# Annotated mutants of a nanobody on the stress protein UspA

The target is universal stress protein UspA from Gammaproteobacteria, a bacterial protein made in response to stress; the chain used here may be only one domain of it.

Target sequence: MFKTILMPIDLQETHLAVKAVKIAIDEARKHSAEIHVLTVIPGFGMPLVSTFFPDNTIKDAMKTVAKELKKYIASNIPNDITTHPHIAEGSPAERILNLAEKLKSDLIIIPSHAQSLGQVFLGSCAAKVVEHARCSVMVIKG

The site lies mostly on helices. One stretch offers T57, I58, D60 and A61, and the next runs through K63, T64, V65, K67, E68 and K71. Loops add L11, Q12 and E13 on one side and P42, P47, L48 and F53 on another. The surface is therefore mixed: oily patches sit beside lysines and a few acids.

The binder is a nanobody, a single antibody domain that reaches its target mainly through three loops, CDR1 to CDR3. Residues are numbered sequentially along each chain, not by an antibody scheme.

Starting binder sequence: EVQLVESGGGLVQAGGSLRLSCVASGINLRNSVRAWYRQPPGNERDWVATIFKSETTYADSVKGRFTVSRDNAKNTLYLQMNSLEPEDTATYYCWDLKYGIWGQGTLVTVSS

Computed backbone of the complex, before any changes:
């Protein structure tokens, strides 16, 4: 019985999430569950760069990303489903796993990237989440 | 390698306008978070505006006067600055979140 669904979304590649979003909506309705939508902003490529710049550089960027995430949710998830936006910065797999544990999520629904020609291929993020999650994981291939 | 190059700075009278450009080169940067910051003489670098996809945000001090935009085909970020005030005098920097990089900056001087 799934009550707390975590669904990470790459806002730069929303076309890859269409199927996963439909499935998350169906699961939320079957179980009267809430959906937590997470987007992970990649961190600085070199951590020392942040020590040379003003405080809150990432926080300013996160405001704009938060507005975009809220638009995405309003456009793609019916408003009768309880939905919570989340934004994190860093490694996607680590942020997904940390939030799943914090929320006590019982299902993670992960959109997967397109496969290489002739191969079925879990992205490294999805593979790490499947390996380390303490709840059920559903990988949705597009 | 990724580089950001700002241009369009200069001397302008109060009330005037300038348009800054930031050209990115190297790897494609579509859909990245990009921002403008500025550093007034002798002061810390301040946030001005951010753009990601269709969303923009602005510092309160520039709302209604500055507009950020992006041309993905030219890999260029723009800052249109209108109704300039002497307090807008600063070096303006372009920033990209994906690569954690800054440009060299372009100086804007607003004379009264």
């Amino acid at each position: 019985m799934f009550k707390t669904i975590l669904m990470p979304i790459d806002l730069q590649e929303t076309h890859l999430a269409v199927k996963a979003v439909k499935i998350a909506i169906d699961e939320a309705r079957k179980h009267s569950a809430e959906i937590h939508v997470l987007t992970v902003i990649p961190g600085f490529g070199m951590p020392l760069v942040s020590t040379f710049f003003p405080d809150n550089t990432i926080k300013d960027a996160m405001k704009t990303v938060a507005k975009e995430l809220k638009k995405y949710i309003a456009s793609n998830i019916p408003n009768d489903i309880t939905t919570h936006p989340h934004i994190a910065e860093g490694s996607p797999a680590e942020r997904i796993l940390n939030l799943a544990e914090k929320l006590k999520s019982d299902l993670i629904i992960i959109p997967s990237h397109a496969q290489s020609l002739g191969q079925v291929f879990l992205g490294s993020c999805a593979a790490k989440v499947v390996e380390h999650a303490r709840c059920s994981v559903m990988v949705i291939k597009g | 390698e990724v580089q950001l190059v700002e241009s369009g700075g200069g001397l302008v009278q109060a009330g005037g306008s300038l348009r800054l450009s930031c050209v990115a080169s190297g790897i494609n940067l579509r859909n990245s978070v990009r921002a403008w910051y500025r550093q007034p003489p002798g002061n810390e670098r301040d946030w001005v505006a951010t753009i990601f996809k269709s969303e923009t945000t602005y510092a309160d001090s520039v709302k209604g006067r500055f507009t950020v935009s992006r041309d993905n085909a030219k890999n260029t970020l723009y800052l249109q600055m209108n109704s300039l005030e002497p307090e807008d005098t600063a070096t303006y920097y372009c920033w990209d979140l994906k690569y954690g990089i800054w440009g060299q900056g372009t100086l804007v001087t607003v004379s009264s």

In the starting model, CDR2 lies over the lysine-bearing helix and L11, while CDR3 reaches T57, I58, A61 and I41. Every structure here is a model, and every effect on binding is read from a structure predictor's view of the interface; nothing was measured at the bench. Each mutant is compared with the parent sequence, meaning the best design so far.

## F to L at position 52, with W to E at position 95

In the binder's CDR2, F52 lies against target residues L11, Q12, V65 and E68. In CDR3, W95 covers T57, I58 and A61. Against the parent sequence, this double substitution is predicted to leave a poorer binder, so the parent stays. The model finds no reliable placement for the mutant, so its new contacts cannot be described. Both substitutions remove an aromatic ring from an oily contact, a plausible cost, but their effects cannot be separated.

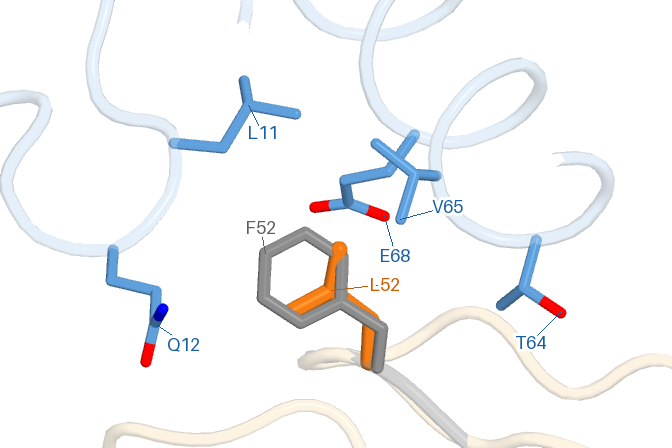
Close-up of F to L at position 52, old side chain gray and new one orange, with target residues L11, Q12, T64, V65 and E68 in blue. Here and below, any dashes link polar atoms that lie close in one sampled model; the description keeps to bonds found in a majority of the models.

## Y to N at position 99

Y99 sits in CDR3 and has no steady contact with the target. Computed for this substitution is essentially unaltered binding, and the parent sequence is kept. The placement of N99 is uncertain, but a side chain that was not engaged has little to lose.

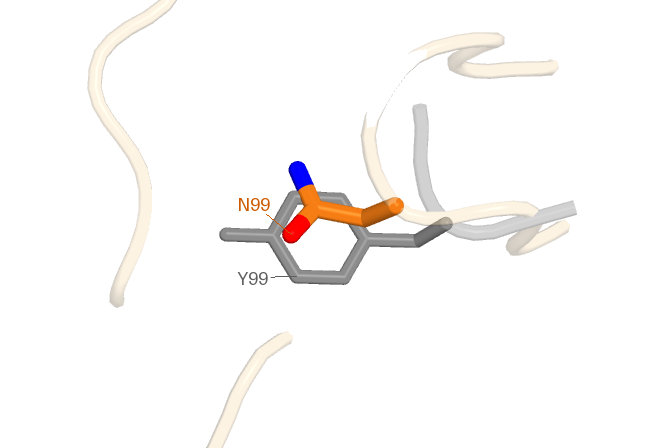
Close-up of Y to N at position 99, where no target residue is close enough to be drawn.

## V to Y at position 33, with T to I at position 50

V33, in CDR1, lightly meets A61 and V65. T50, at the start of CDR2, rests against T64. In this mutant, recognition of the target is predicted to be poorer than in the parent sequence, which carries on unchanged. The pose is again unreliable. Both new side chains are larger, so crowding is possible, though the model does not show it directly.

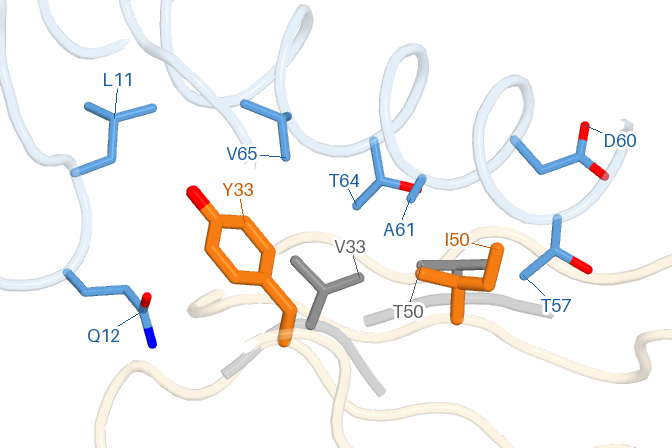
Close-up of T to I at position 50 and V to Y at position 33, with target residues including L11, Q12, T57, A61, T64 and V65.

## T to D at position 57

T57 of the binder, in CDR2, hydrogen-bonds to the target's T64 and touches K67. As a result of the substitution, predicted affinity toward the target is gained, and the mutant becomes the new parent. D57 keeps its hold on T64, now bonding to that residue's backbone as well, and forms a salt bridge with K67. The likely reason is charge: an acid suits a lysine better than a neutral threonine does. The gain comes even though W95 loses I58 and A61.

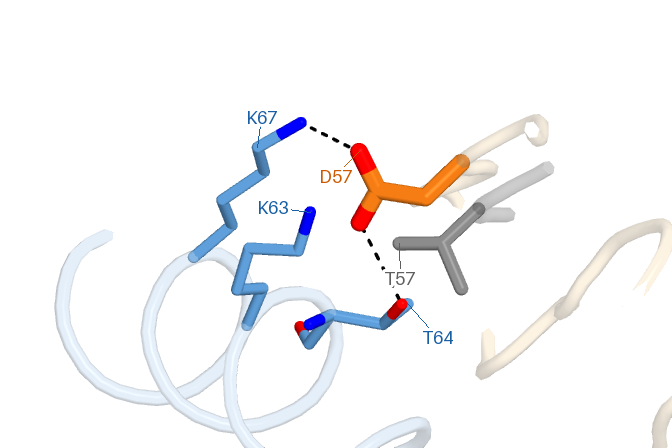
Close-up of T to D at position 57, with target residues K63, T64 and K67.

## D to N at position 57

The new D57 is now tested by a substitution that nearly preserves its shape but removes its charge. Against the parent sequence, it is predicted to leave a far poorer binder, and D57 stays. No trustworthy pose emerges for N57. The size of the loss fits the inference that the negative charge facing K67 matters, beyond hydrogen bonding alone.

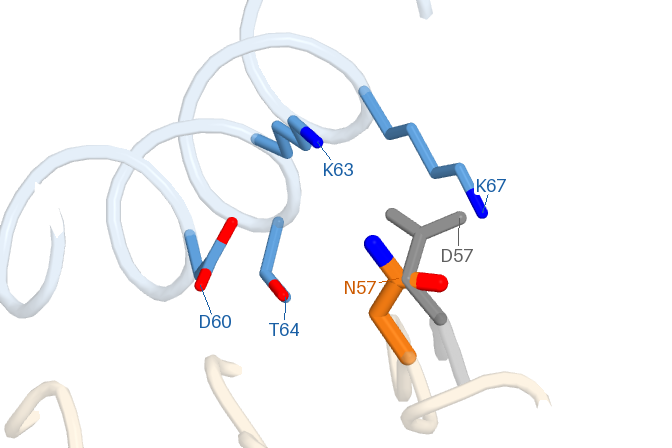
Close-up of D to N at position 57, with target residues D60, K63, T64 and K67.

## L to F at position 97

L97, in CDR3, nestles against I41 and P42. Computed for this substitution is weaker binding to the target, so the leucine remains. F97 turns up against T57 and A61 instead, losing both earlier partners. Its larger, flat ring probably does not fit where the leucine did.

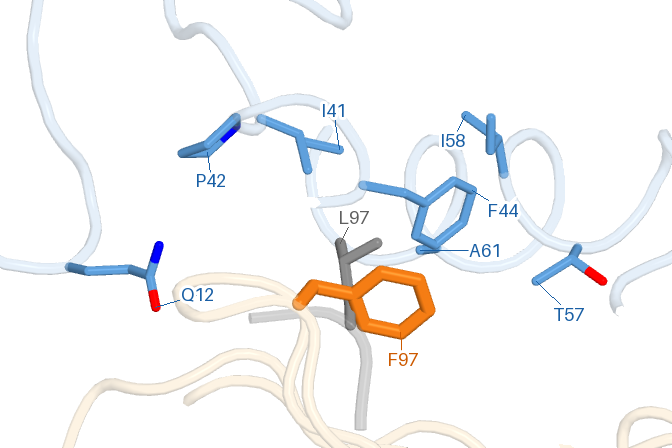
Close-up of L to F at position 97, with target residues including I41, P42, T57, I58 and A61.

## N to L at 31, S to H at 54, E to Q at 55 and K to N at 98

N31 has only slight contact with Q12. S54 hydrogen-bonds to E68 and K71. E55 forms a salt bridge with K71 but also sits near the like-charged E68, and K98 pairs with E13. In this four-way mutant, recognition of the target is predicted to be poorer than in the parent sequence, which is retained. The binder shifts on the surface. H54 keeps its bonds to E68 and K71, while Q55 and N98 are neutral, so both salt bridges vanish. That loss may contribute, but the contacts cannot say which substitution is responsible.

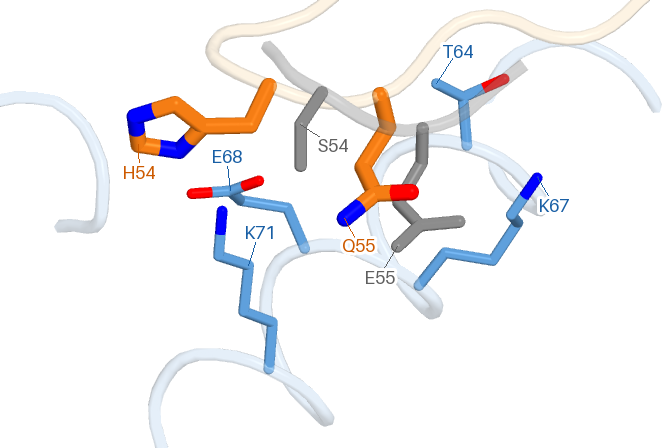
Close-up of E to Q at position 55 and S to H at position 54, with target residues T64, K67, E68 and K71.

## E to T at position 55

Here position 55 changes alone, from the same E55 with its mixed surroundings: K67 and K71 attract it, E68 repels it. As a result of the substitution, predicted affinity is gained, and T55 enters the parent sequence. The threonine lies against T64 and K67 and hydrogen-bonds to both E68 and K71. Relief from the clash of charges with E68 is a reasonable explanation, and it evidently outweighs the lost salt bridge to K71.

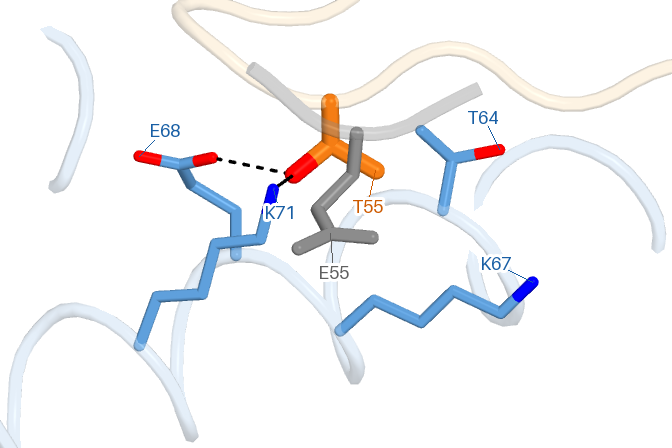
Close-up of E to T at position 55, with target residues T64, K67, E68 and K71.

## G to Q at position 100

G100, late in CDR3, only grazes F44. Against the parent sequence, this substitution is predicted to leave the binder essentially unchanged, and the glycine stays. Q100 makes a fuller contact with F44, but that extra contact appears to add little.

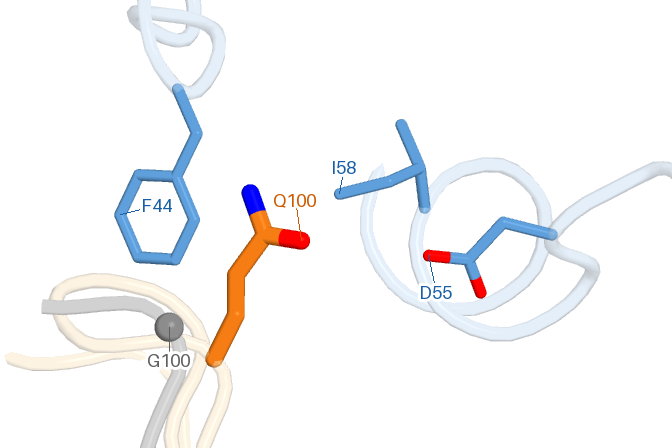
Close-up of G to Q at position 100, with target residues F44, D55 and I58.

## S to A at 32, R to M at 34, T to I at 56 and G to Q at 100

The same glycine substitution returns with three others. S32 skims Q12, while R34 and T56 have no steady target contact. Computed for this mutant is tighter binding to the target, and all four substitutions are carried forward. Q100 now lies against I58, and W95 regains I58, but A32, M34 and I56 still make little or no contact. Because Q100 alone changed almost nothing, the gain seems to need at least one of the others. The contacts do not explain how.

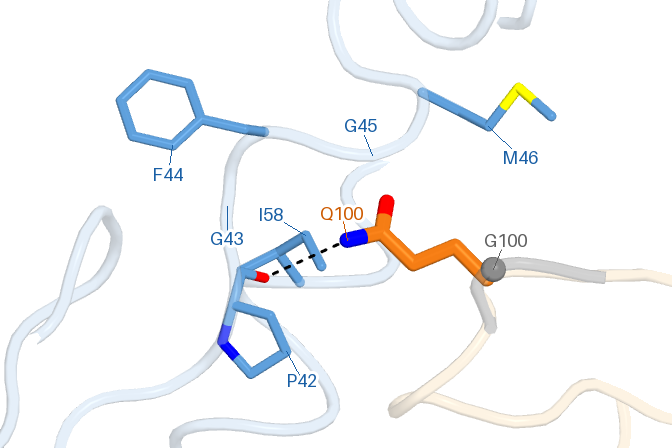
Close-up of G to Q at position 100 in the four-substitution mutant, with target residues including P42, F44 and I58.

## F to Y at position 52

F52 still covers L11, Q12, V65 and E68. Tyrosine differs from it only by a hydroxyl group. In this mutant, recognition of the target is predicted to be poorer than in the parent sequence, so F52 is kept. Y52 retains L11, V65 and E68 but loses Q12. The added polar group may sit poorly in a largely oily contact.

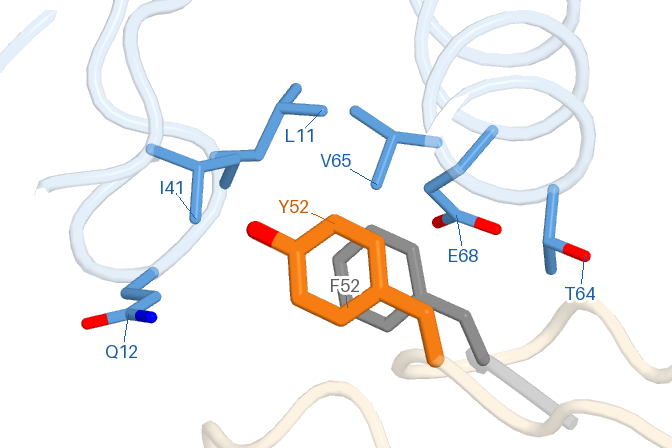
Close-up of F to Y at position 52, with target residues including L11, Q12, V65 and E68.

## S to T at position 54, with W to Y at position 95

S54 hydrogen-bonds to E68 and K71 through both backbone and side chain, and W95 covers T57, I58 and A61. As a result of this pair, predicted affinity is gained, and both substitutions join the parent sequence. T54 keeps its side-chain bonds to E68 and K71. Y95 gives up I58 and A61 but adds a hydrogen bond to T57, which its hydroxyl makes possible. That may help, though the two effects are not separated.

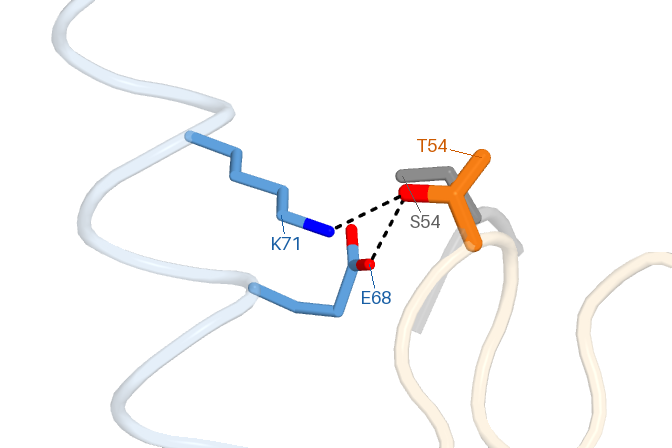
Close-up of S to T at position 54, with target residues E68 and K71.

## V to F at position 33, with F to H at position 52

V33 now sits on Q12 and V65, beside F52 on L11, Q12, V65 and E68. Against the parent sequence, this pair is predicted to leave a far poorer binder, and neither substitution is kept. The whole pose shifts. F33 spreads over much of the surface F52 had covered, while H52 holds only E68. K53 also loses its bond to the backbone of L11. Histidine's polarity makes it a weak substitute for phenylalanine here, but F33 may share the blame.

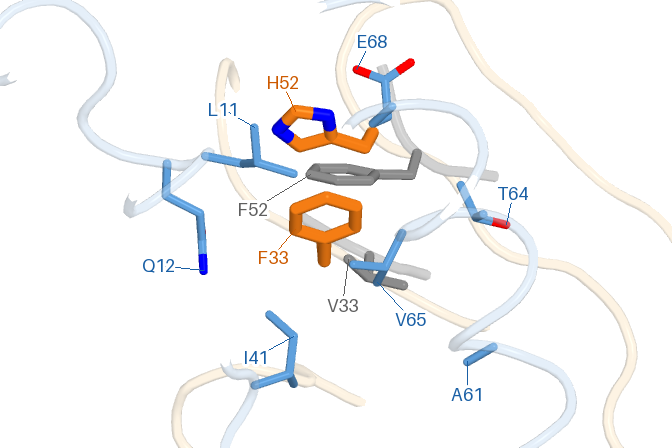
Close-up of V to F at position 33 and F to H at position 52, with target residues including L11, Q12, V65 and E68.

## L to F at position 97, on the current parent

L97 now touches P42 and I58, so the earlier substitution is tried in new surroundings. Computed for it is again weaker binding to the target, and L97 stays. F97 moves to T57, D60 and A61, losing P42 and I58. As before, the bulkier ring seems unable to take the leucine's place.

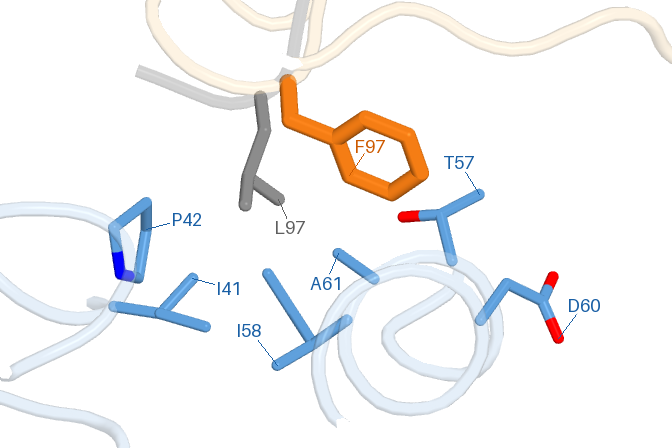
Close-up of L to F at position 97, with target residues including P42, T57, I58, D60 and A61.

## V to I at 33, F to Y at 52, Y to D at 99 and I to V at 101

V33 and F52 keep the contacts just described. Y99 brushes L48 and L117, and I101 rests on L48. In this mutant, recognition of the target is predicted to be far poorer than in the parent sequence, which stands. I33 touches its neighbors only lightly, and Y52 even gains a bond to the backbone of Q12. D99 and V101 have no steady contact, so the hold on L48 is gone. That may matter, but four changes together leave the cause open.

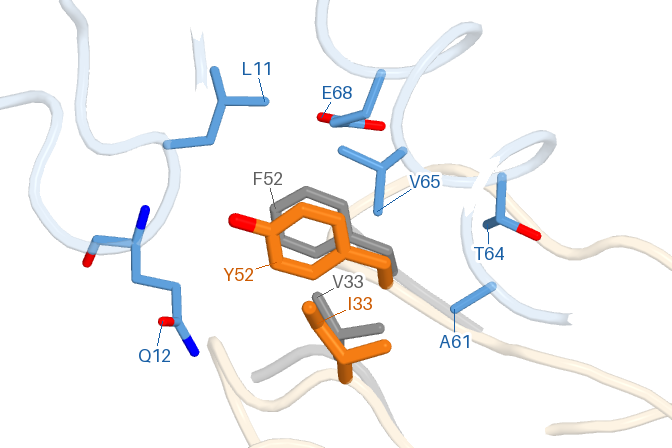
Close-up of F to Y at position 52 and V to I at position 33, with target residues including L11, Q12, A61, V65 and E68.

## N to S at 31, T to L at 50, K to H at 53 and D to Q at 57

N31 grazes Q12, and T50 meets A61 and T64. K53 bonds to the backbone of L11 and lies along E68. D57 now forms salt bridges with both K63 and K67. As a result of these four substitutions, predicted affinity is lost by a wide margin, and none is kept. The model cannot place the mutant reliably. Q57 has no charge to offer the two lysines, a likely part of the loss.

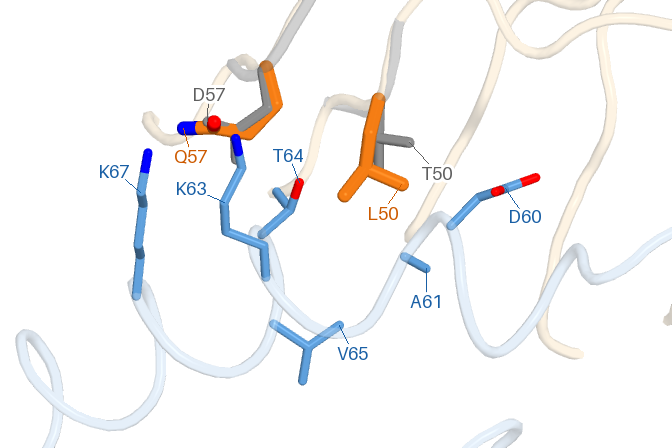
Close-up of D to Q at position 57 and T to L at position 50, laid onto the earlier design's pose, with target residues including A61, K63, T64 and K67.

## T to N at 50, T to S at 54, T to P at 55 and Y to H at 95

T50 meets A61 and T64; T54 and T55 both hydrogen-bond to E68 and K71; Y95 bonds to T57. Against the parent sequence, this mutant is predicted to be a far poorer binder, and the parent is unchanged. Its pose is unreliable too. Proline's side chain cannot make the hydrogen bonds T55 makes, which may contribute, but the substitutions cannot be judged singly.

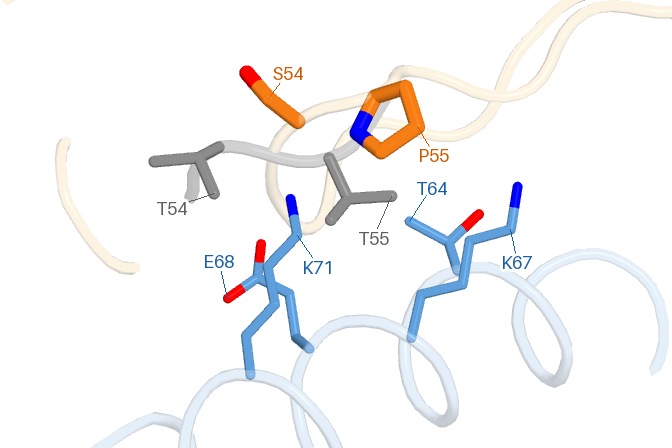
Close-up of T to P at position 55 and T to S at position 54, laid onto the earlier design's pose, with target residues T64, K67, E68 and K71.

## D to N at position 57, on the current parent

D57, paired with K63 and K67 and bonded to T64, again loses its charge. Computed for this substitution is much weaker binding to the target, and D57 is retained. This time the pose is clear: N57 still hydrogen-bonds to T64 and K67, but both salt bridges are gone. Their loss is the likeliest reason.

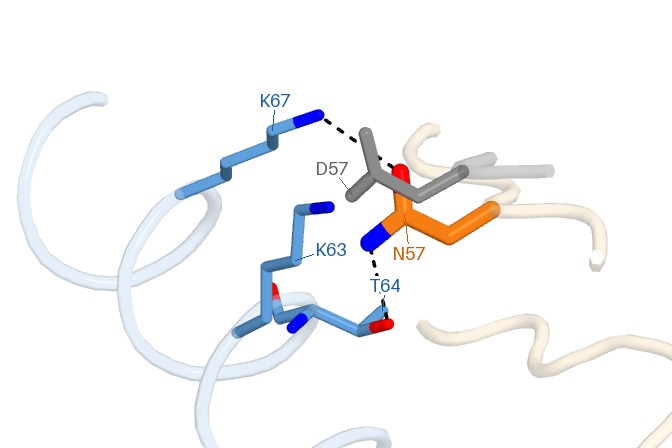
Close-up of D to N at position 57, with target residues K63, T64 and K67.

## The final design

The best design is the parent sequence that emerged from the S54T and W95Y pair, and it is predicted to bind much better than the start.

Final binder sequence: EVQLVESGGGLVQAGGSLRLSCVASGINLRNAVMAWYRQPPGNERDWVATIFKTTIDYADSVKGRFTVSRDNAKNTLYLQMNSLEPEDTATYYCYDLKYQIWGQGTLVTVSS

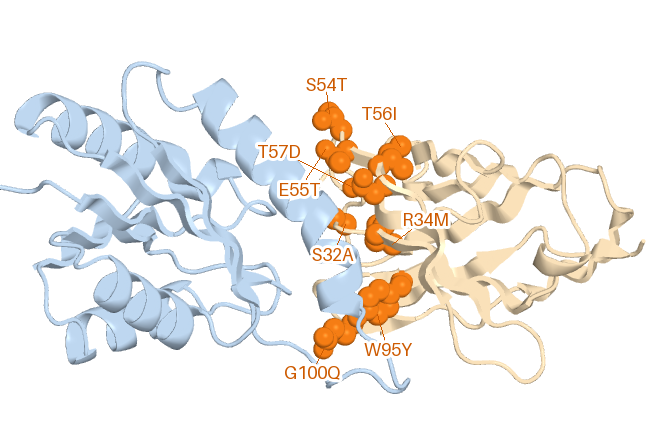
The whole final complex, target pale blue and binder pale orange, with side chains that differ from the start shown as orange spheres.

## What this target wants from a binder

The predictions favor an acid at position 57, facing K63 and K67. Both single substitutions to asparagine cost a great deal, so a neutral look-alike is best avoided.

They also favor phenylalanine at 52, against L11, Q12, V65 and E68. Tyrosine alone is worse there, and leucine and histidine appear only in losing combinations. Leucine suits 97, where phenylalanine fails twice.

Near E68 and K71, small hydroxyl side chains do well. Threonine at 55 is favored on its own evidence over glutamate, which sits too near E68; threonine at 54 is supported only as part of a pair. Tyrosine at 95, bonding to T57, shares that same uncertainty, though glutamate and histidine there appear only in mutants that lose.

Valine at 33, threonine at 50, lysine at 53 and isoleucine at 101 are sensible to keep, since every mutant changing them does worse, but always alongside other substitutions. Lysine at 98, paired with E13, rests on similar evidence. Positions 99 and 100 look more forgiving: asparagine at 99 and glutamine at 100 each change little alone. Y37, R45, W47 and W102 also touch the target in the final model, but no mutant tests them.